# Designing an antibody Fv against an ExeA-like protein

The target is an ExeA-like protein from Pseudomonadota: MLIGYLTGEKPVSAELVESVLSRQLDDLEPTLTRHGYRIKDLVEQFDAKPTEIKALFSNALDPVRAAELRDKMLAAGLPI

The starting Fv, numbered sequentially along each chain: VH: QITLKESGPTLVKPTQTLTLTCTFSGFSLTTFYVGVSWIRQPPGKALEWLASIYSDDRKYYNPSLKSRLTVTKDTSKNQVVLTMTNMDPVDTATYYCARLYRHRADYWGQGTLVTVSS VL: DIQMTQSPSSLSTSVGDRVTITCRASQDIMIYLAWYQQKPGKAPKLLIYDATSLQSGVASRFSGSGSGTDFTFTISSLQPEDVATYFCQQYADYLDTFGQGTKLEIK

Co-folded model of the target and the binder:
Amino acid sequence: MLIGYLTGEKPVSAELVESVLSRQLDDLEPTLTRHGYRIKDLVEQFDAKPTEIKALFSNALDPVRAAELRDKMLAAGLPI
Amino acid sequence: QITLKESGPTLVKPTQTLTLTCTFSGFSLTTFYVGVSWIRQPPGKALEWLASIYSDDRKYYNPSLKSRLTVTKDTSKNQVVLTMTNMDPVDTATYYCARLYRHRADYWGQGTLVTVSS
Amino acid sequence: DIQMTQSPSSLSTSVGDRVTITCRASQDIMIYLAWYQQKPGKAPKLLIYDATSLQSGVASRFSGSGSGTDFTFTISSLQPEDVATYFCQQYADYLDTFGQGTKLEIK
């Protein structure tokens, strides 16, 4: 979707989408840490369980829940 | 002033379904980090968490009991309902509901003793 | 599952004594631990949350410390009204779990 739009490709391939998602999850913790977000801050802002945030950062969270948290972070304007 | 109260049957026969209602006042299920939890305590034993529901309808269940539990809410009535199927004498306990504020149980109801017996 | 191991299981001491109770979590729960007081026939009362924060309306003789896996609850000077069972609860995971409790009595 987003990569396809930026590159002008149509339709967006499943492989391309999977590649973007993988990079975004791998970059999530470093990016948030660099901007001063600690696990405690994310727990409080999104009312998440601490183990959910740890699992999100280690790519071990259920994909549907991971996408939901990431979407909430984007909607809240976090620098990801 | 925040209060919670459990209501429902106090005697249930084995295999029956238990339905308990938590009615609360002094807060509403409108803020997403506020919820209600169900916890039980068998006589003389440790507390056991059963289920939680938050204002945004996130639901969590104790994995060992998940197939038997359902939690729902009615925000307009300030009520949360717990349903537990296939009751057994080992389920005899005092059942509490408690307010969750950012995952911690800061106000508890008085509890209701539910006895499961033939 | 995160297991909470509480010690001791019972304690008998004198009014004015310092009381210390510990909880150990089977894995890192950061600060997400609460301490409760429960008197016979009554619902639990929250005393300490987030390991060290005193709940509003709770006497200052109660305190908590620790993070990670090792946590301590302290009563600086035991009062007669403090006779109760005390227990910890972790809320870091989906499955909330409680310590088995410490029964506190006065000699």

All structures and outcomes here come from computational prediction and assessment of the interface, not from measurement.

## Trial 1: heavy-chain Phe32→Lys + light-chain Ile31→Phe

In silico, heavy-chain Phe32→Lys + light-chain Ile31→Phe should raise affinity over the starting design. Heavy-chain Phe32 rests against target Phe46 and Asp47, whereas the lysine hydrogen-bonds to the backbone of target Gln45. Light-chain Ile31 has no lasting contact, but the larger phenylalanine reaches target Lys40.

Other contacts shift too: heavy-chain Asp56 gains a salt bridge to target Lys72, while light-chain Asp28 loses one to target Lys54. We cannot credit either replacement alone, and both enter the working design.

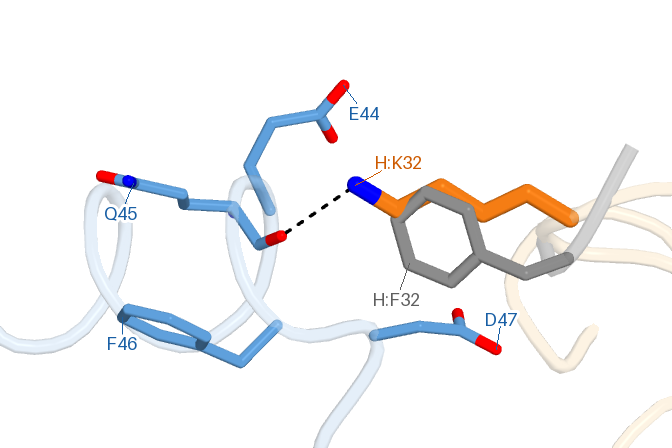
Heavy-chain Phe32→Lys near target Gln45, Phe46 and Asp47, with the old side chain gray, the new one orange and target residues blue. Only one of the repeated predictions is pictured each time, with dashes for its possible hydrogen bonds; some don't hold up in repeat predictions, and the text doesn't count them.

## Trial 2: heavy-chain Arg58→Ser + Arg102→Phe

Against the working design, heavy-chain Arg58→Ser + Arg102→Phe is predicted to be far worse. Arg58 forms a salt bridge with target Asp47 and hydrogen-bonds to its backbone, while Arg102 pairs with target Glu44. The variant has no reliable pose, plausibly because neither serine nor phenylalanine can complement these negative charges. Both arginines stay.

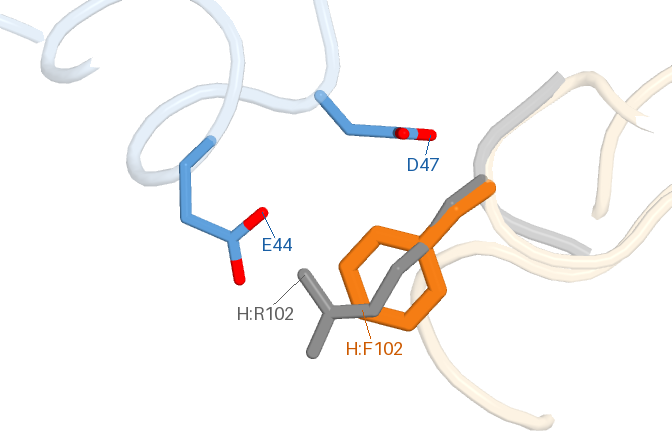
Heavy-chain Arg102→Phe, overlaid on the earlier pose, near target Glu44 and Asp47.

## Trial 3: light-chain Asp28→Glu + Met30→Val

Here we evaluate light-chain Asp28→Glu + Met30→Val, and the result is a looser predicted binder than the working design. Asp28 only grazes target Lys54, as Met30 does target Ile39 and Lys40. The variant cannot be placed with confidence, and such marginal contacts do not explain the loss. We keep neither replacement.

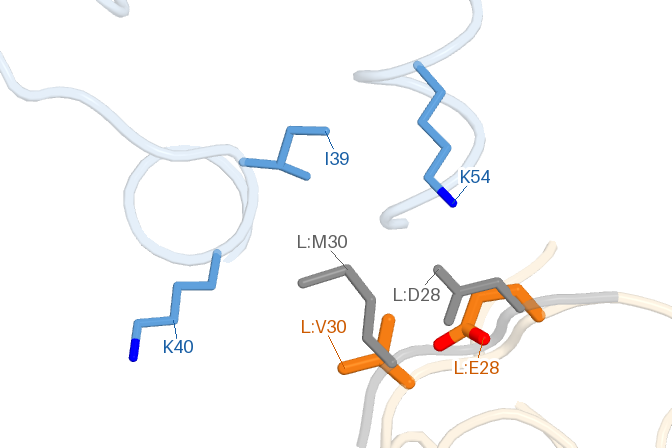
Light-chain Asp28→Glu + Met30→Val near target Ile39, Lys40 and Lys54.

## Trial 4: heavy-chain Tyr33→Gly + His103→Tyr

If we introduce heavy-chain Tyr33→Gly + His103→Tyr, we expect much looser binding. Tyr33 hydrogen-bonds to target Glu44 and lies against Asp47. His103 fits along target Asp47, Ala48 and Lys49, hydrogen-bonding to the backbone there and to the Asp47 side chain.

No dependable pose emerges. Glycine removes a side chain altogether and tyrosine may be too long for the histidine's site, so either could be responsible. The working design stands.

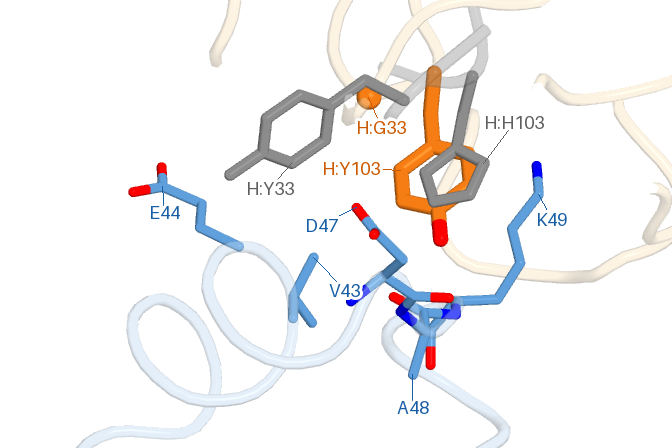
Heavy-chain Tyr33→Gly + His103→Tyr near target Glu44, Asp47, Ala48 and Lys49.

## Trial 5: heavy-chain Lys32→His + light-chain Tyr32→Trp

The heavy-chain Lys32→His + light-chain Tyr32→Trp variant is predicted to bind less tightly than the working design. The histidine loses the lysine's hydrogen bond to the backbone of target Gln45. The tryptophan keeps the tyrosine's contacts with target Val43 and Pro50 and adds Lys40. Elsewhere, the salt bridge from heavy-chain Arg102 to target Glu44 disappears. Extra packing apparently fails to offset the lost polar contacts, and we set the pair aside.

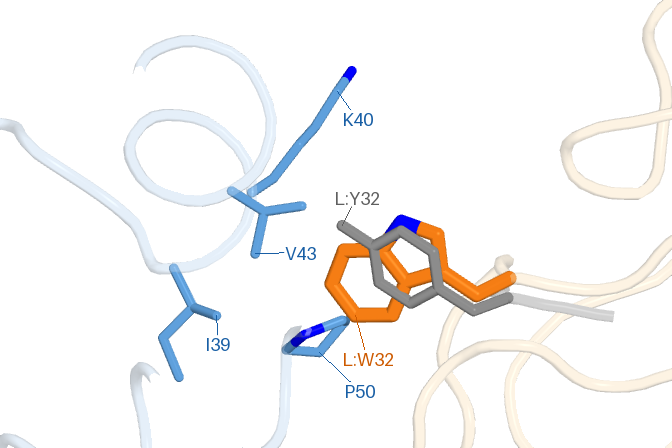
Light-chain Tyr32→Trp near target Lys40, Val43 and Pro50.

## Trial 6: heavy-chain His103→Trp + light-chain Tyr32→Ser

By computation, heavy-chain His103→Trp + light-chain Tyr32→Ser should lower affinity sharply. The variant's pose is uncertain, so we reason from the old contacts. Tryptophan may crowd the target loop from Asp47 to Lys49, and serine is probably too small to cover target Val43 and Pro50. Neither is carried forward.

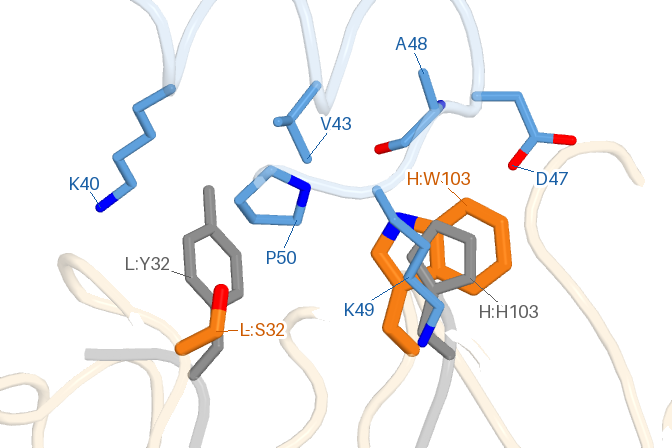
Heavy-chain His103→Trp + light-chain Tyr32→Ser near target Val43, Asp47, Ala48, Lys49 and Pro50.

## Trial 7: heavy-chain Tyr33→Gly + light-chain Asp93→Asn

Compared with the working design, heavy-chain Tyr33→Gly + light-chain Asp93→Asn comes out far worse in the prediction. Light-chain Asp93 hydrogen-bonds to target Thr51 and, through its own backbone, to Lys49. Asparagine could in principle do the same, though without the charge, whereas glycine cannot replace the tyrosine's packing against target Glu44 and Asp47. With no trustworthy pose, the cause stays open, and we drop both.

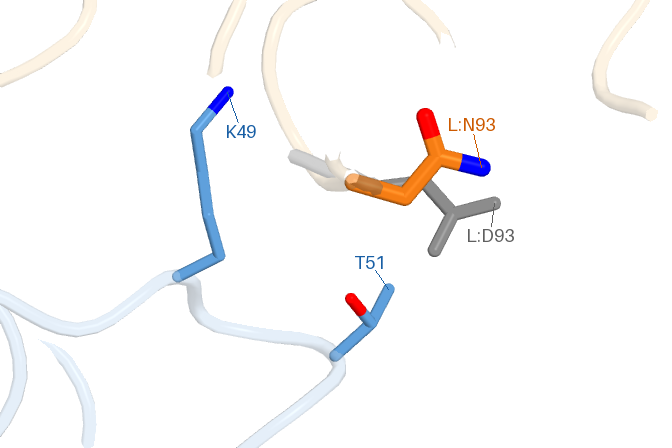
Light-chain Asp93→Asn near target Lys49 and Thr51.

## Trial 8: heavy-chain His103→Asp + light-chain Tyr94→His

The pair under evaluation is heavy-chain His103→Asp + light-chain Tyr94→His, and it gives a far looser predicted binder. Light-chain Tyr94 only brushes target Lys49 and Thr51 at this stage. Aspartate would put a negative charge where the histidine bonds to target Asp47. Repulsion is a reasonable guess, but there is no reliable pose to check it against. The working design is unchanged.

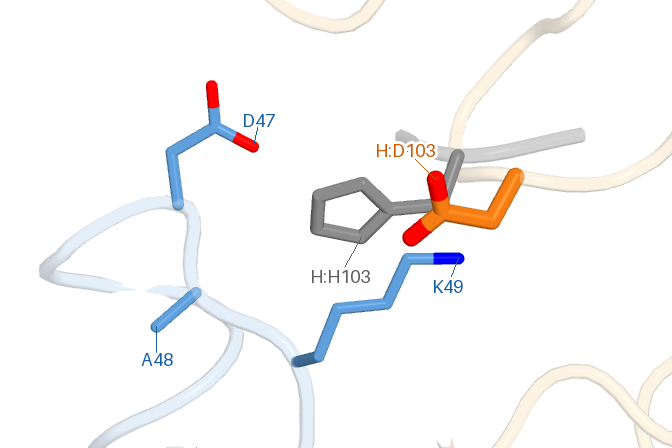
Heavy-chain His103→Asp near target Asp47, Ala48 and Lys49.

## Trial 9: light-chain Asp28→Gly + Tyr32→Asn

With light-chain Asp28→Gly + Tyr32→Asn, we see much looser modelled binding. Asp28 hardly meets target Lys54, but Tyr32 lies against target Val43 and Pro50. The variant finds no convincing pose. A small polar side chain probably suits that nonpolar patch poorly, as in trial 6, and glycine may also loosen the binder's loop. We retain neither.

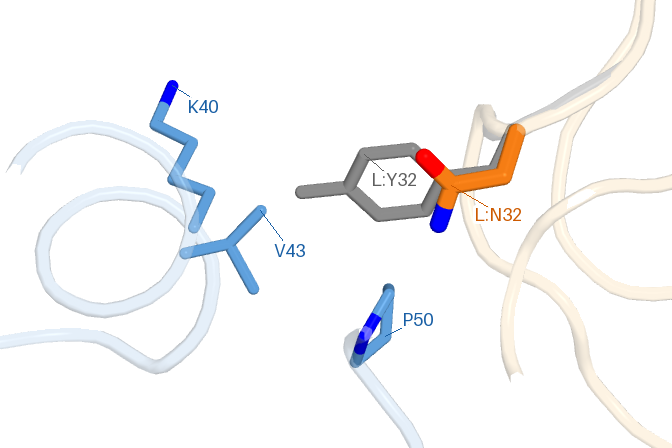
Light-chain Tyr32→Asn, overlaid on the earlier pose, near target Lys40, Val43 and Pro50.

## Trial 10: heavy-chain Tyr33→Arg + Gly35→Ala

The heavy-chain Tyr33→Arg + Gly35→Ala variant is expected to bind more tightly than the working design. Arginine preserves the hydrogen bond to the backbone of target Glu44 and the packing against Asp47, and adds a salt bridge to Glu44. Position 35 has no steady target contact with either residue, so any effect there is presumably indirect.

Light-chain Tyr91 and Tyr94 now engage target Lys49, and Tyr94 takes over from heavy-chain Tyr60 in hydrogen-bonding to target Glu52. Both replacements join the working design.

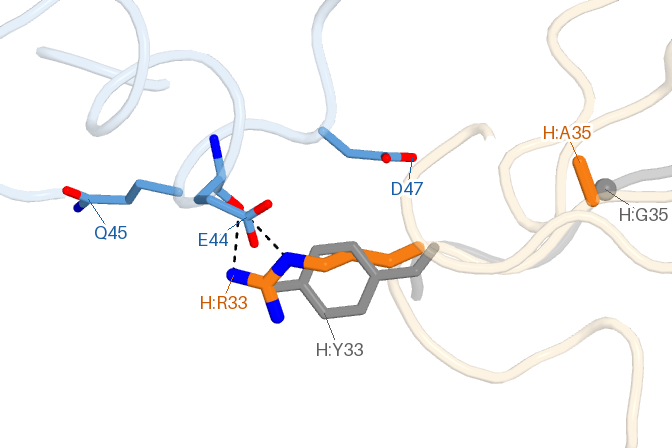
Heavy-chain Tyr33→Arg + Gly35→Ala with target Glu44, Gln45 and Asp47.

## Trial 11: heavy-chain Tyr54→Asp + light-chain Phe31→Glu

In silico, heavy-chain Tyr54→Asp + light-chain Phe31→Glu should lower affinity. The aspartate loses the tyrosine's faint contact with target Asp47 and Lys49. The glutamate, despite its complementary charge, only skims target Lys40, where the phenylalanine packs. Heavy-chain Arg58 also leaves target Asp47 for Glu68, which may contribute to the loss. The working design stays as it is.

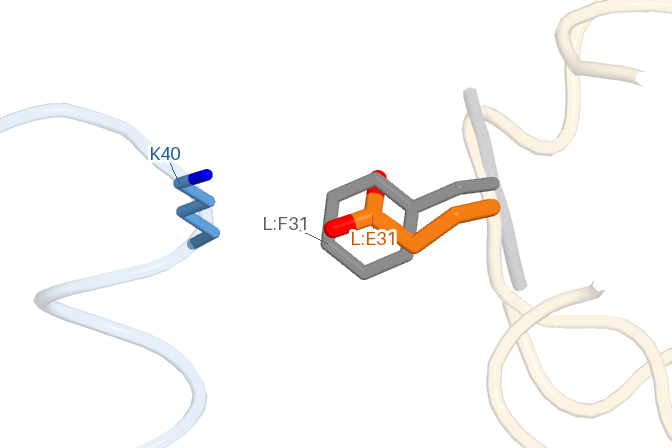
Light-chain Phe31→Glu near target Lys40.

## Trial 12: heavy-chain Arg33→Tyr + light-chain Asp96→Glu

Set against the working design, heavy-chain Arg33→Tyr + light-chain Asp96→Glu is predicted to be better. Tyrosine trades the salt bridge with target Glu44 for packing, while keeping the bond to its backbone. Light-chain Glu96 pairs with target Lys49 just as the aspartate does. Its longer reach might improve the geometry, but the contacts do not clearly explain the gain. We carry both forward.

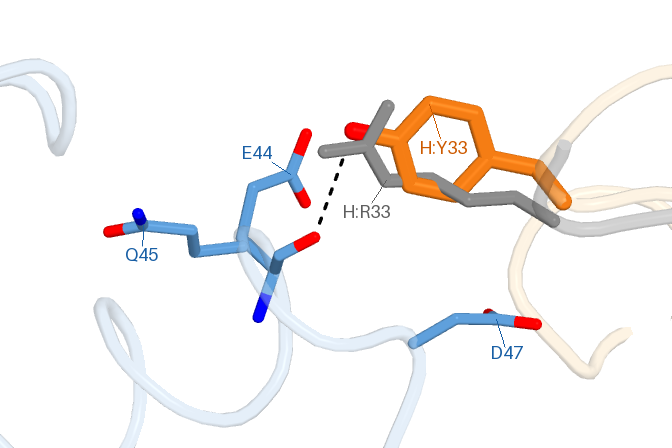
Heavy-chain Arg33→Tyr near target Glu44, Gln45 and Asp47.

## Trial 13: heavy-chain Lys32→Phe + Tyr33→Arg

Now we evaluate heavy-chain Lys32→Phe + Tyr33→Arg, and the result is a tighter predicted binder than the working design. Phenylalanine gives up the bond to the backbone of target Gln45 to rest against Phe46 and Asp47, and arginine restores the salt bridge to target Glu44. Both are kept.

Notice that each reverses half of an earlier favorable pair. A gain for a pair does not show that both members help.

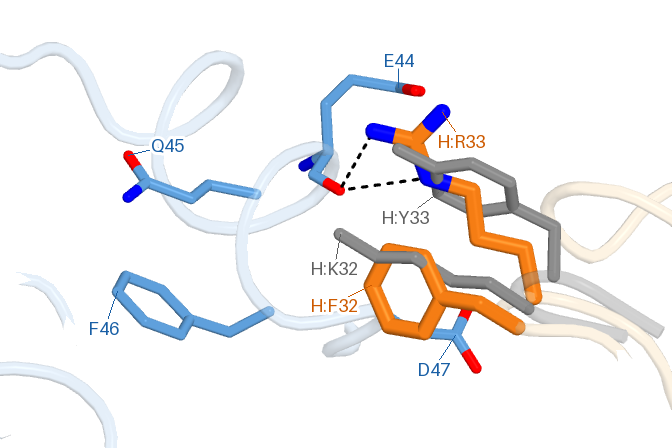
Heavy-chain Lys32→Phe + Tyr33→Arg near target Glu44, Gln45, Phe46 and Asp47.

## Trial 14: heavy-chain Arg33→Tyr + light-chain Tyr91→Gln

If we introduce heavy-chain Arg33→Tyr + light-chain Tyr91→Gln, predicted binding becomes much looser. This time heavy-chain Tyr33 touches target Asp47 but does not hold Glu44. Heavy-chain Arg58 and Arg102 also lose their salt bridges to those acids. Light-chain Gln91 keeps the backbone hydrogen bond to target Lys49.

Since Tyr33 is tolerated in trial 12, the ring at light-chain 91 may support the binding loops, though this is not tested alone. We keep neither replacement.

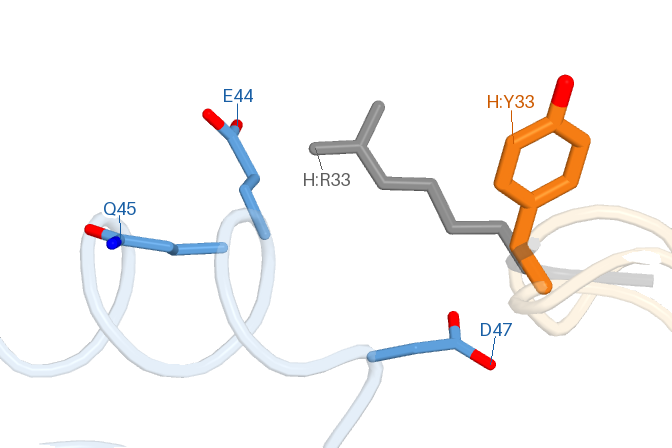
Heavy-chain Arg33→Tyr with target Glu44, Gln45 and Asp47.

## Trial 15: heavy-chain Tyr60→Trp + His103→Tyr

The heavy-chain Tyr60→Trp + His103→Tyr variant is predicted to bind far less tightly than the working design. Tyr60 scarcely reaches target Arg65, whereas His103 hydrogen-bonds to target Asp47 and the Ala48 backbone. The variant cannot be positioned reliably. Losing the histidine seems the likelier cause, although the bulkier tryptophan may also interfere. Neither is adopted.

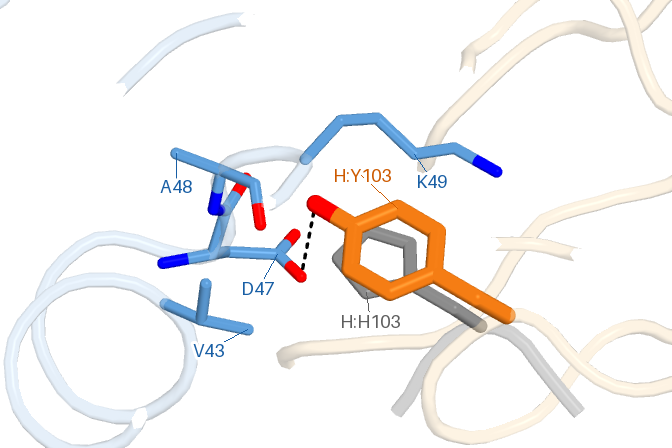
Heavy-chain His103→Tyr near target Val43, Asp47, Ala48 and Lys49.

## What this target wants from a binder

The best design overall comes from trial 13 and is predicted to be far better than the start. It carries heavy-chain Tyr33→Arg + Gly35→Ala and light-chain Ile31→Phe + Asp96→Glu, and its interface is modelled with confidence.

Its sequence: VH: QITLKESGPTLVKPTQTLTLTCTFSGFSLTTFRVAVSWIRQPPGKALEWLASIYSDDRKYYNPSLKSRLTVTKDTSKNQVVLTMTNMDPVDTATYYCARLYRHRADYWGQGTLVTVSS VL: DIQMTQSPSSLSTSVGDRVTITCRASQDIMFYLAWYQQKPGKAPKLLIYDATSLQSGVASRFSGSGSGTDFTFTISSLQPEDVATYFCQQYADYLETFGQGTKLEIK

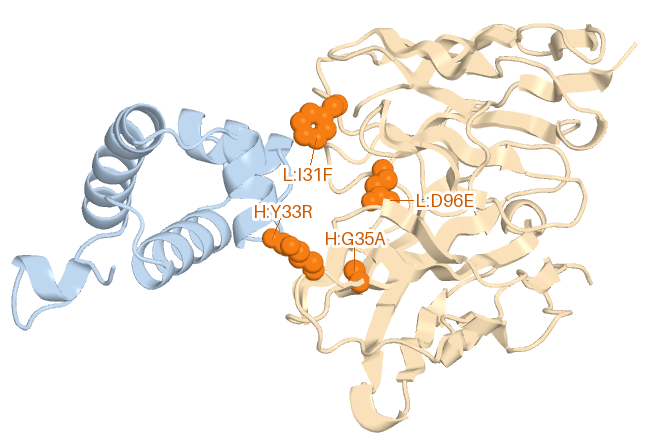
The final complex, with the target pale blue, the binder pale orange and side chains that differ from the start as orange spheres.

The predictions favor a binder that surrounds the target's Asp47–Ala48–Lys49 loop and grips the helices on either side. On the heavy chain, they favor arginines at 33 and 102 for target Glu44, arginine at 58 for target Asp47, and histidine at 103 against the loop. Heavy-chain Phe32 adds packing on target Phe46, and heavy-chain Asp56 pairs with target Lys72. Tyrosine can also serve at heavy-chain 33 in some settings.

On the light chain, they favor aromatic rings: Phe31 against target Lys40, Tyr32 over target Val43 and Pro50, and Tyr94 by target Lys49 and Glu52. An acid at light-chain 96 pairs with target Lys49, while the backbone of light-chain 91 to 93 hydrogen-bonds to target Lys49 and Thr51.

The predictions disfavor tyrosine, tryptophan or aspartate at heavy-chain 103, glycine at heavy-chain 33, and removal of the arginines facing the target's acids. They also disfavor small polar residues at light-chain 32 and glutamine at light-chain 91. Because every trial changes a pair, each preference for a single position remains an inference.